# Designing a minibinder against a DUF3768 protein

The target was a DUF3768 domain-containing protein from Hyphomicrobiales.

Target sequence: MKQADAIRRLNDQFRQTFVGGTVLTTVGVRELSDADQVAIIRAVQRFDDFHPENDPFEEHDFGAFDHDGTRYFWKIDYYDLDLRHRSKDPADPAFTMHVLTIMRADEY

Starting binder sequence: MIKKLTEKEIEEIKEVFKENGISEDNITLDADDDGAIFLVRDEELGKVYIFIIQESFIAIILQNGGAVKESDKKLTFEEILEIIDEFFEVMRQ

Computed backbone of the complex, before any changes:
């Protein structure tokens, strides 16, 4: 199994279930109505618009989508379990904390 | 395949929220074939929780911080209700 396939599988599972890591939303998302926040979360779960320009390593660690005329991003970052440094082995959950951040594009 | 929660199951989840002091006006729900999302405003504590509930899994997210509760094993629906109840007990300590 390629390491990218293992990373992609973990990222997809985490994004679709929100199990296996830490999830953050930014002010640009939290200021929306409750219904819009729920719609943003669902859009992240259903995201499938990966292509070489935004996903060159096929890890499924970033996506952009539009909601109600505004652009949002989601991104998974990999840290060691102490959250001090980027993880050296993102395919191994024993040593990696996955952090999913959902944000308005102009907050990036 | 993710099985949609039944209307009865959704109402049981809402009842657990209400037993823990959450008014129905503070619950925002999206439920479909991919599971249910409950955005829950806790006016008493000034917090927002997001419950992601699928047939046999639950994740609970504090809006401005990571997952608070999750399980990588398959849960029964009764176990999901117990996890929700326990979450509110922890938050109210």
């Amino acid at each position: 199994m390629k390491q990218a396939d293992a990373i992609r599988r973990l990222n997809d599972q985490f994004r679709q279930t929100f199990v296996g890591g830490t999830v953050l939303t930014t002010v640009g998302v939290r200021e929306l109505s409750d219904a819009d926040q729920v719609a943003i979360i669902r859009a992240v779960q259903r995201f499938d618009d990966f292509h070489p320009e935004n996903d060159p390593f096929e890890e499924h660690d970033f996506g952009a989508f539009d909601h109600d005329g505004t652009r949002y991003f989601w991104k998974i970052d990999y840290y060691d379990l102490d959250l001090r440094h980027r993880s050296k082995d993102p395919a191994d959950p024993a040593f990696t904390m996955h952090v999913l951040t959902i944000m308005r594009a102009d907050e990036y | 395949m993710i099985k949609k929660l039944t209307e009865k199951e959704i109402e049981e989840i809402k009842e657990v929220f209400k037993e823990n002091g959450i008014s129905e006006d503070n619950i925002t729900l999206d439920a479909d074939d991919d599971g249910a999302i409950f955005l829950v405003r806790d006016e008493e504590l000034g917090k927002v929780y997001i419950f992601i509930i699928q047939e046999s899994f639950i994740a609970i997210i504090l809006q401005n911080g990571g997952a608070v509760k999750e399980s990588d094993k398959k849960l029964t629906f009764e176990e999901i209700l117990e996890i929700i109840d326990e979450f509110f007990e922890v938050m109210r300590q």

All structures and outcomes here were predicted by a model rather than measured, and real binding may differ.

## The sheet facing the target's helix

The first candidate combined Leu39→Asn and Arg41→Phe, and was predicted to fall far short of the starting design, which remained the running best. On the binder's second strand, Leu39 had rested against target Asp34, Gln37 and Val38, while Arg41 had formed a salt bridge with that same aspartate. The variant could not be placed reliably on the target. Losing nonpolar packing, a charge pair or both may have been responsible.

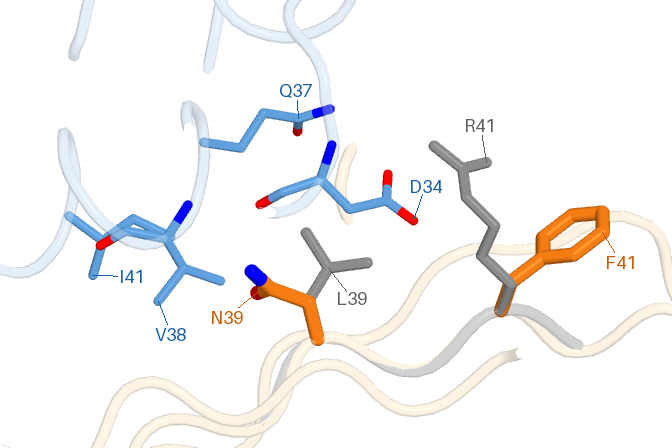
Leu39→Asn and Arg41→Phe are overlaid on the earlier pose, with old side chains gray, new ones orange, and target Asp34, Gln37, Val38 and Ile41 blue. In every panel, a dashed line is a polar contact in that particular model; the text goes by what most predictions agree on, which may be fewer bonds.

The predicted affinity of the Asp30→Val, Asp34→Gln and Ile37→Asp variant decreased sharply. Binder Asp30 and Asp34 had paired with target Arg42 and Arg46, respectively, and binder Ile37 had nestled against target Val38, Ile41 and Arg42. No dependable pose emerged. Removing acids near arginines while adding one beside nonpolar side chains plausibly mismatched this helix.

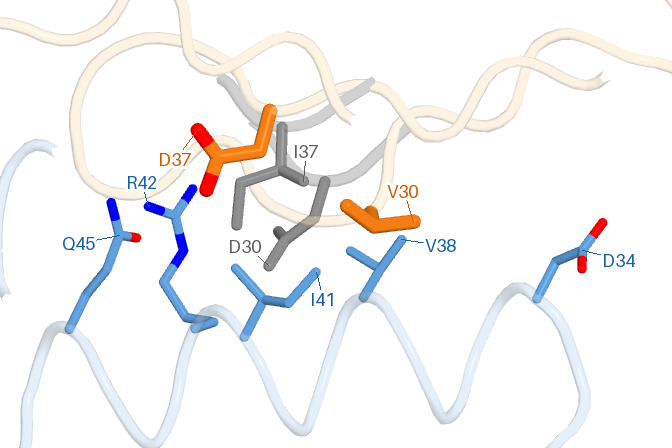
Ile37→Asp and Asp30→Val are overlaid on the earlier pose near target Val38, Ile41 and Arg42.

Per the model, Asp30→Ala, Arg41→Lys and Glu70→Arg together probably impaired recognition of the target severely. The original residues had supplied salt bridges to target Arg42 and Asp34, and contacts with target Val19 and Gly20. Alanine cannot form a salt bridge, lysine alters the reach of the positive charge, and arginine reverses glutamate's charge. With the new pose uncertain, none could be singled out.

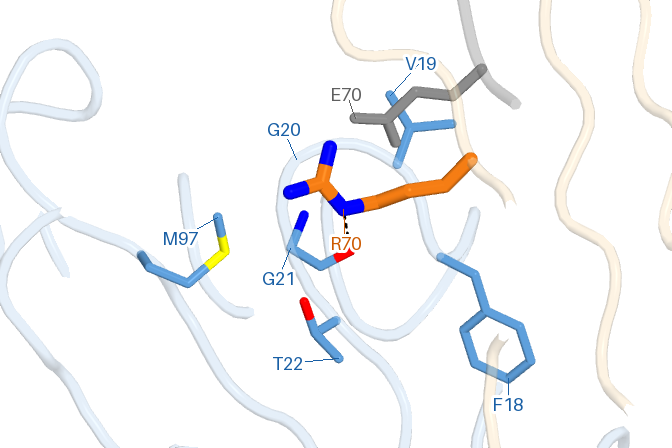
Glu70→Arg is shown with target Phe18, Val19, Gly20 and Gly21.

## The strands around target Thr17 and Phe18

Introducing Ile52→Val and Phe57→Leu was expected to raise binding, and this candidate became the running best. On the binder's third strand, the smaller Val52 kept the contact with target Phe18. On the fourth, Leu57 settled against target Thr17, whereas phenylalanine had found no lasting partner. The smaller side chains may have fitted this patch more comfortably, although neither was tested alone.

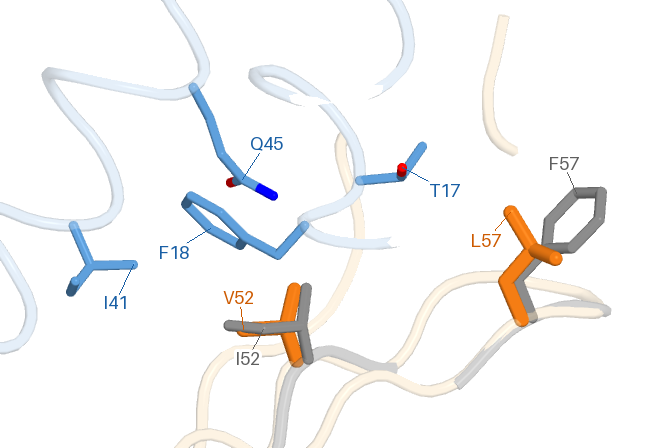
Ile52→Val and Phe57→Leu appear with target Thr17, Phe18, Ile41 and Gln45.

Introducing Asp32→Asn, Gln54→Lys and Ile58→Arg into the binder greatly decreased its predicted affinity. Binder Asp32 had formed salt bridges with target Arg42 and Arg46, but neutral asparagine offered only a hydrogen bond to Arg46. Binder Lys54 lost glutamine's hydrogen bond to the backbone of target Gln16, and neither it nor Leu57 packed against target Thr17, which the new Arg58 merely grazed. Each substitution also made the binder more positive, probably unhelpful near the target's arginines.

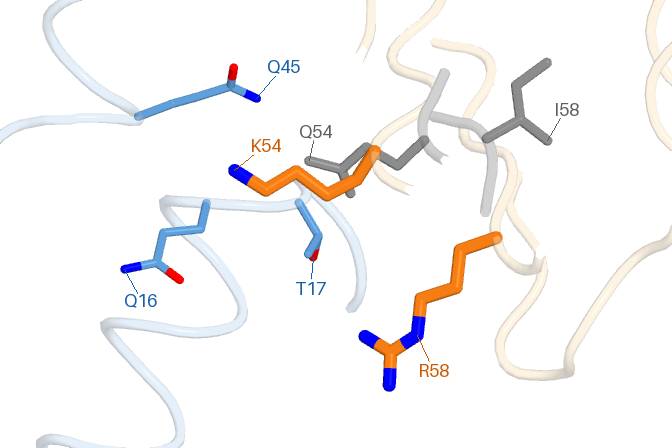
Gln54→Lys and Ile58→Arg are drawn with target Gln16, Thr17 and Gln45.

With Ile50→Thr, Val52→Ile and Ala67→Ile, the binder was predicted to rank below the running best. Binder Thr50 scarcely reached target Ile41, which isoleucine had covered. The restored Ile52 still met target Phe18, and binder Ile67 gained packing against target Gly21 and Thr22. That gain apparently could not offset the thinner contact at position 50, the reversal at 52 or some cost of its own.

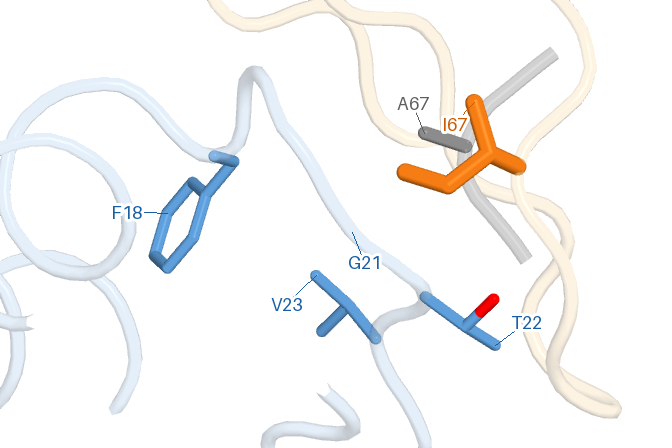
Ala67→Ile is shown beside target Phe18, Gly21, Thr22 and Val23.

## The helix contacts and the fifth strand

The pair Asp30→Ser and Gln63→Ser roughly matched the running best in the predictions and was not carried forward. Binder Ser30 gave up packing against target Val38 and exchanged the salt bridge to target Arg42 for a hydrogen bond, keeping its backbone bond. In a binder loop, Ser63 replaced packing against target Arg30 with backbone hydrogen bonds to Thr25 and Arg30. The new polar contacts seemed to compensate for those lost.

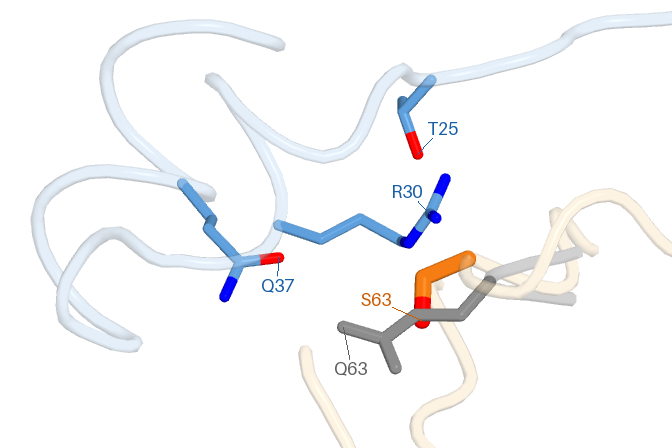
Gln63→Ser appears with target Thr25, Arg30 and Gln37.

The computed affinity of the Leu39→Val and Arg41→Glu variant dropped steeply. The model found no convincing placement for it. Valine has less reach than the leucine that had contacted target Asp34, Gln37 and Val38, and glutamate would put a negative charge opposite target Asp34. Repulsion in place of a salt bridge was a reasonable, though unproven, explanation.

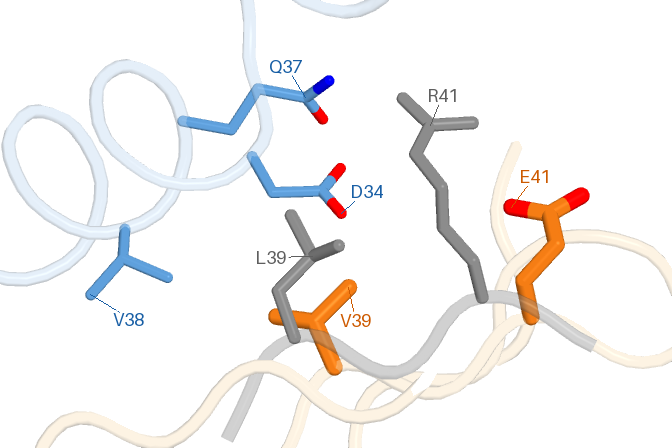
Leu39→Val and Arg41→Glu are shown with target Asp34, Gln37 and Val38.

According to the model, Ile37→Ser with Ile61→Leu probably weakened recognition a great deal. Binder Ser37 still met target Arg42 but no longer covered Val38 or Ile41. Nearby, binder Asp30 and Gly35 lost their backbone hydrogen bonds to Arg42, and Asp30 lost its salt bridge. Since binder Leu61 added contact with target Phe18, the likelier cause was the small polar residue at 37, where isoleucine may have steadied the surrounding bonds.

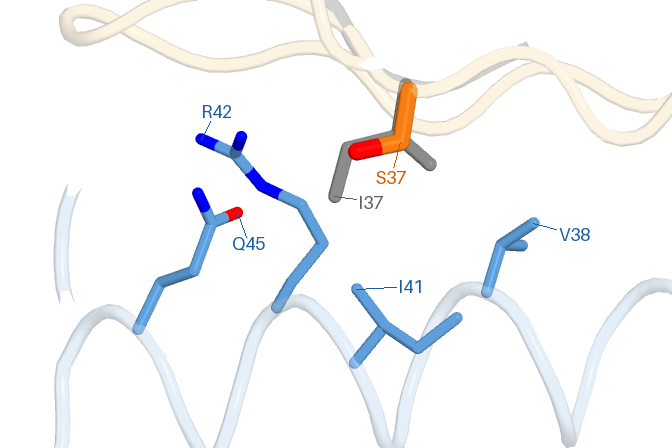
Ile37→Ser is drawn against target Val38, Ile41, Arg42 and Gln45.

Introducing Gly66→Trp and Ala67→Met was expected to lower binding. These positions on the binder's fifth strand had only brushed the target strand from Thr22 to Leu24. Despite their size, tryptophan and methionine also made only glancing contacts, suggesting that bulk alone did little at this edge.

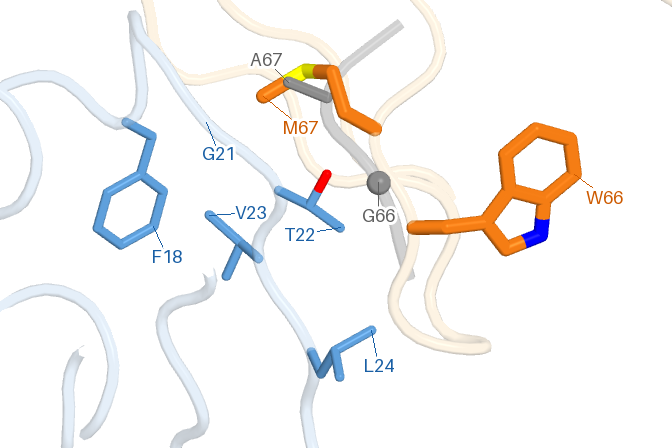
Gly66→Trp and Ala67→Met appear beside target Phe18, Gly21, Thr22, Val23 and Leu24.

Introducing Asp34→Asn, Ala67→Thr and Glu70→Gln into the binder increased its predicted affinity, and all three were carried forward in the new running best. Binder Thr67 lay against target Thr22 and bonded to the backbone of Val23 through its own backbone and its hydroxyl. Binder Gln70 traded packing against target Val19 for hydrogen bonds to the backbone of Gly20 and Gly21. Binder Asn34 gave up the salt bridge to target Arg46, so that bridge was dispensable here. Threonine favors strands, and better pairing along the target's backbone could explain the gain, though no substitution was isolated.

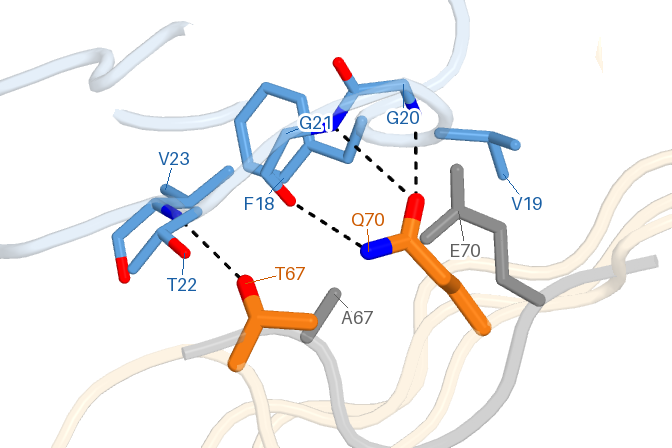
Ala67→Thr and Glu70→Gln are shown along the target segment from Phe18 to Val23.

## The surroundings of target Arg42 and Val23

With Gly35→Trp, Arg41→Lys and Gln70→Val, the modelled binder ranked far below the running best. Binder Trp35 reached target Thr17, and Lys41 preserved the salt bridge to target Asp34. However, binder Asp32 lost its bridges to target Arg42 and Arg46, with binder Asp33 picking up only Arg46. Binder Val70 also lacked glutamine's hydrogen bonds to the target loop. Disruption of either polar patch could have outweighed the added packing.

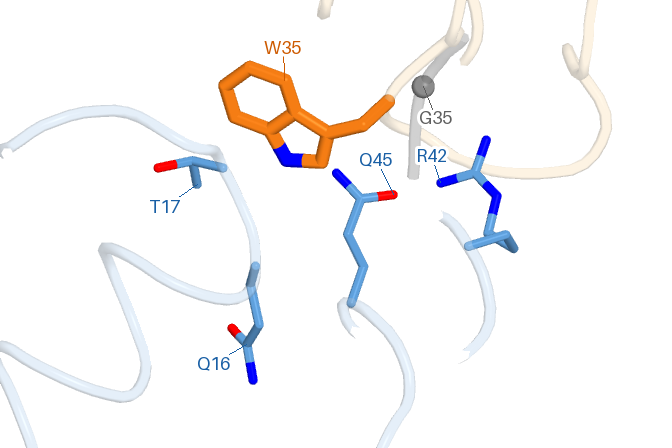
Gly35→Trp is drawn with target Gln16, Thr17, Arg42 and Gln45.

The set Asp30→Ala, Ala36→Arg and Arg41→Trp was predicted to underperform the running best by a wide margin. It removed the side chains that had formed salt bridges with target Arg42 and Asp34, and added a positive charge where binder Ala36 had lightly touched Arg42. Poorer charge matching was a plausible cause, but the pose was too uncertain to show new contacts.

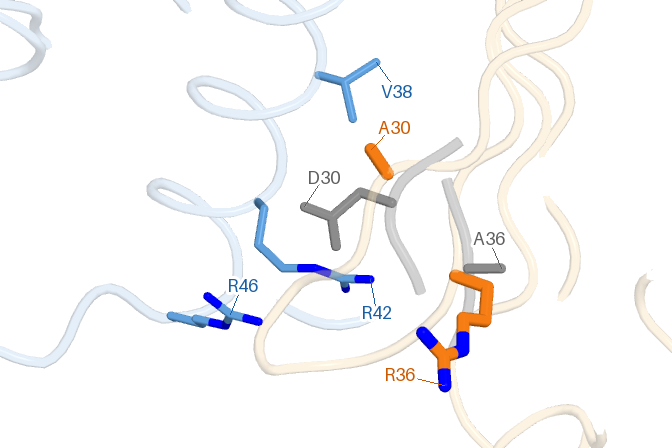
Asp30→Ala and Ala36→Arg are overlaid on the earlier pose near target Val38, Arg42 and Arg46.

The predicted affinity of the Ile61→Phe and Thr67→Leu variant fell substantially. Binder Phe61 touched target Val23 as well as Phe18. Binder Leu67 stayed against target Thr22 and made a backbone hydrogen bond to it, but the bonds to Val23 disappeared, as did the bond from binder Gln70 to target Gly21. Leucine lacks threonine's hydroxyl, and the larger ring at 61 may also have disturbed the strand pairing.

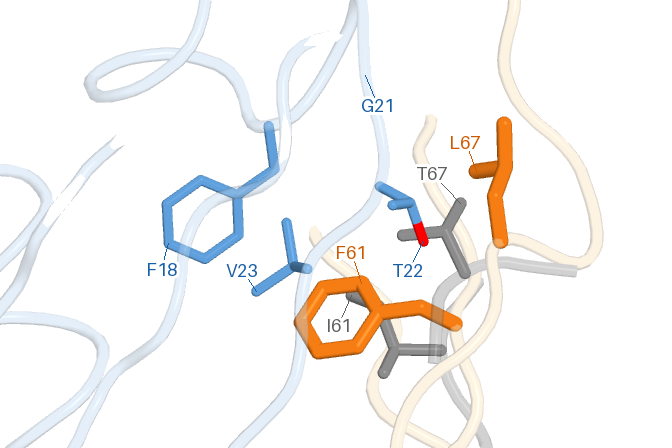
Ile61→Phe and Thr67→Leu appear with target Phe18, Gly21, Thr22 and Val23.

## The fourth strand and its neighbors

Per the model, Leu57→Met and Gln63→Ser probably left recognition intact, and the running best was unchanged. Binder Met57 kept contact with target Thr17 and extended to Val19. Binder Ser63 retained the backbone hydrogen bond to target Thr25 but lost the contacts with Arg30 and Gln37. Either the changes balanced or neither mattered much.

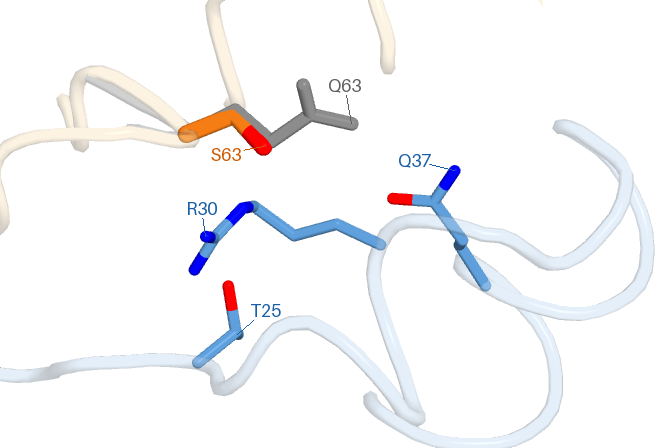
Gln63→Ser is shown near target Thr25, Arg30 and Gln37.

Introducing Ile37→Val and Ile58→Arg was expected to reduce binding. One carbon smaller, binder Val37 held on to target Ile41 and Arg42 but no longer reached Val38, and binder Asp30 lost its backbone hydrogen bond to Arg42. New contacts, including binder Arg58 against target Val19, did not rescue the candidate. The result fitted a preference for isoleucine's full reach at 37, although the added charge may have contributed.

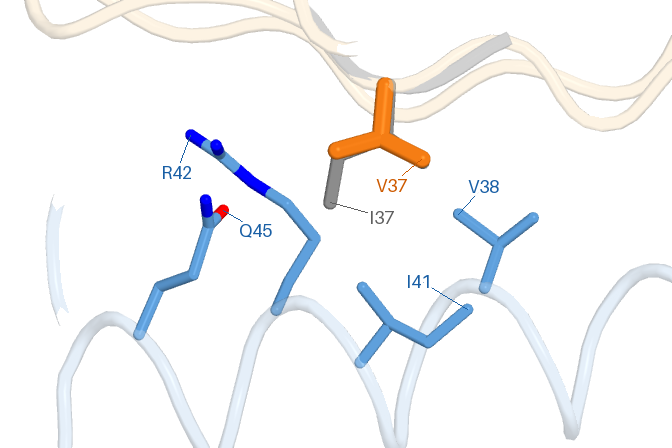
Ile37→Val is drawn with target Val38, Ile41, Arg42 and Gln45.

Introducing Leu57→Asp, Asn64→Gly and Asp72→Asn into the binder left its predicted affinity about the same, and they were not kept. Binder Asp57 only skimmed target Thr17 and Val19. Binder Gly64 lost asparagine's hydrogen bond to target Arg30, and neighboring Gln63 lost its backbone bond to target Thr25. Position 72 had no persistent contact before or after. The lost contacts appeared to contribute little.

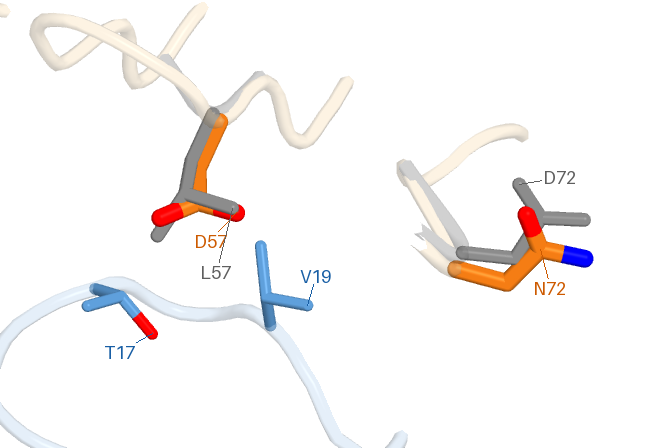
Leu57→Asp and Asp72→Asn are shown with target Thr17 and Val19.

With only Leu57→Asp and Asn64→Gly, the binder was predicted to rank alongside the running best, which stayed in place. The same contacts with target Thr17, Thr25 and Arg30 faded. Comparison with the previous candidate suggested that Asp72→Asn had been neutral and had not masked a penalty.

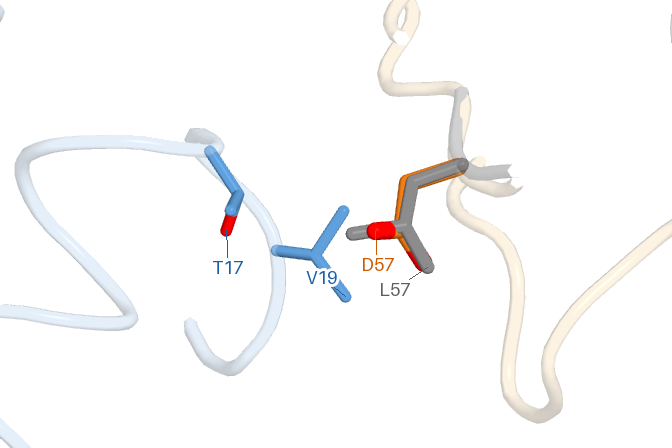
Leu57→Asp appears beside target Thr17 and Val19.

## The interface as a whole

The best design overall carried Asp34→Asn, Ile52→Val, Phe57→Leu, Ala67→Thr and Glu70→Gln. It was predicted to bind far better than the start, with a confidently modelled interface.

Final binder sequence: MIKKLTEKEIEEIKEVFKENGISEDNITLDADDNGAIFLVRDEELGKVYIFVIQESLIAIILQNGGTVKQSDKKLTFEEILEIIDEFFEVMRQ

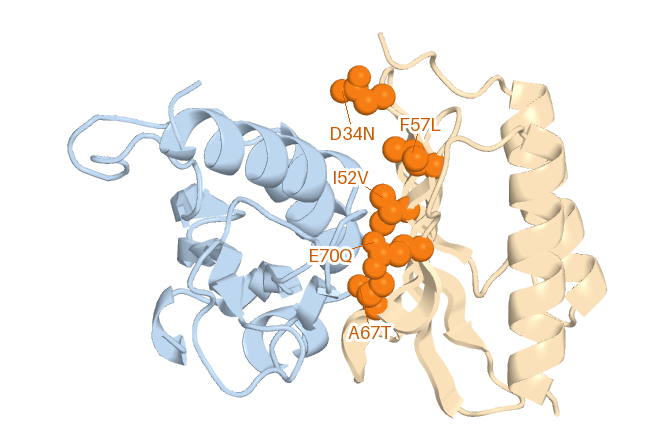
The final complex is shown with the target pale blue, the binder pale orange and the side chains that differ from the start as orange spheres.

Because substitutions came in groups, the preferences at single positions remained inferences. Against the target's helix, the predictions favored sizeable aliphatic side chains at binder positions 37, 39 and 50, covering target Val38 and Ile41. Around these they favored complementary charges: binder Asp32 facing target Arg42 and Arg46, and binder Arg41 facing target Asp34. Binder position 30 accepted aspartate or a hydrogen-bonding serine.

Around target Phe18, the favored binder residues were the nonpolar Val52, Ala59 and Ile61. Along the target's exposed backbone, they were the hydrogen-bonding Gln54, Thr67 and Gln70. Binder positions 57, 63, 64 and 72 were forgiving, and 34 did not need an acid.

The predictions disfavored candidates that shortened the aliphatic residues facing the helix or made them polar, added positive charge near the target's arginines, or put bulky side chains at binder positions 35, 66 and 67.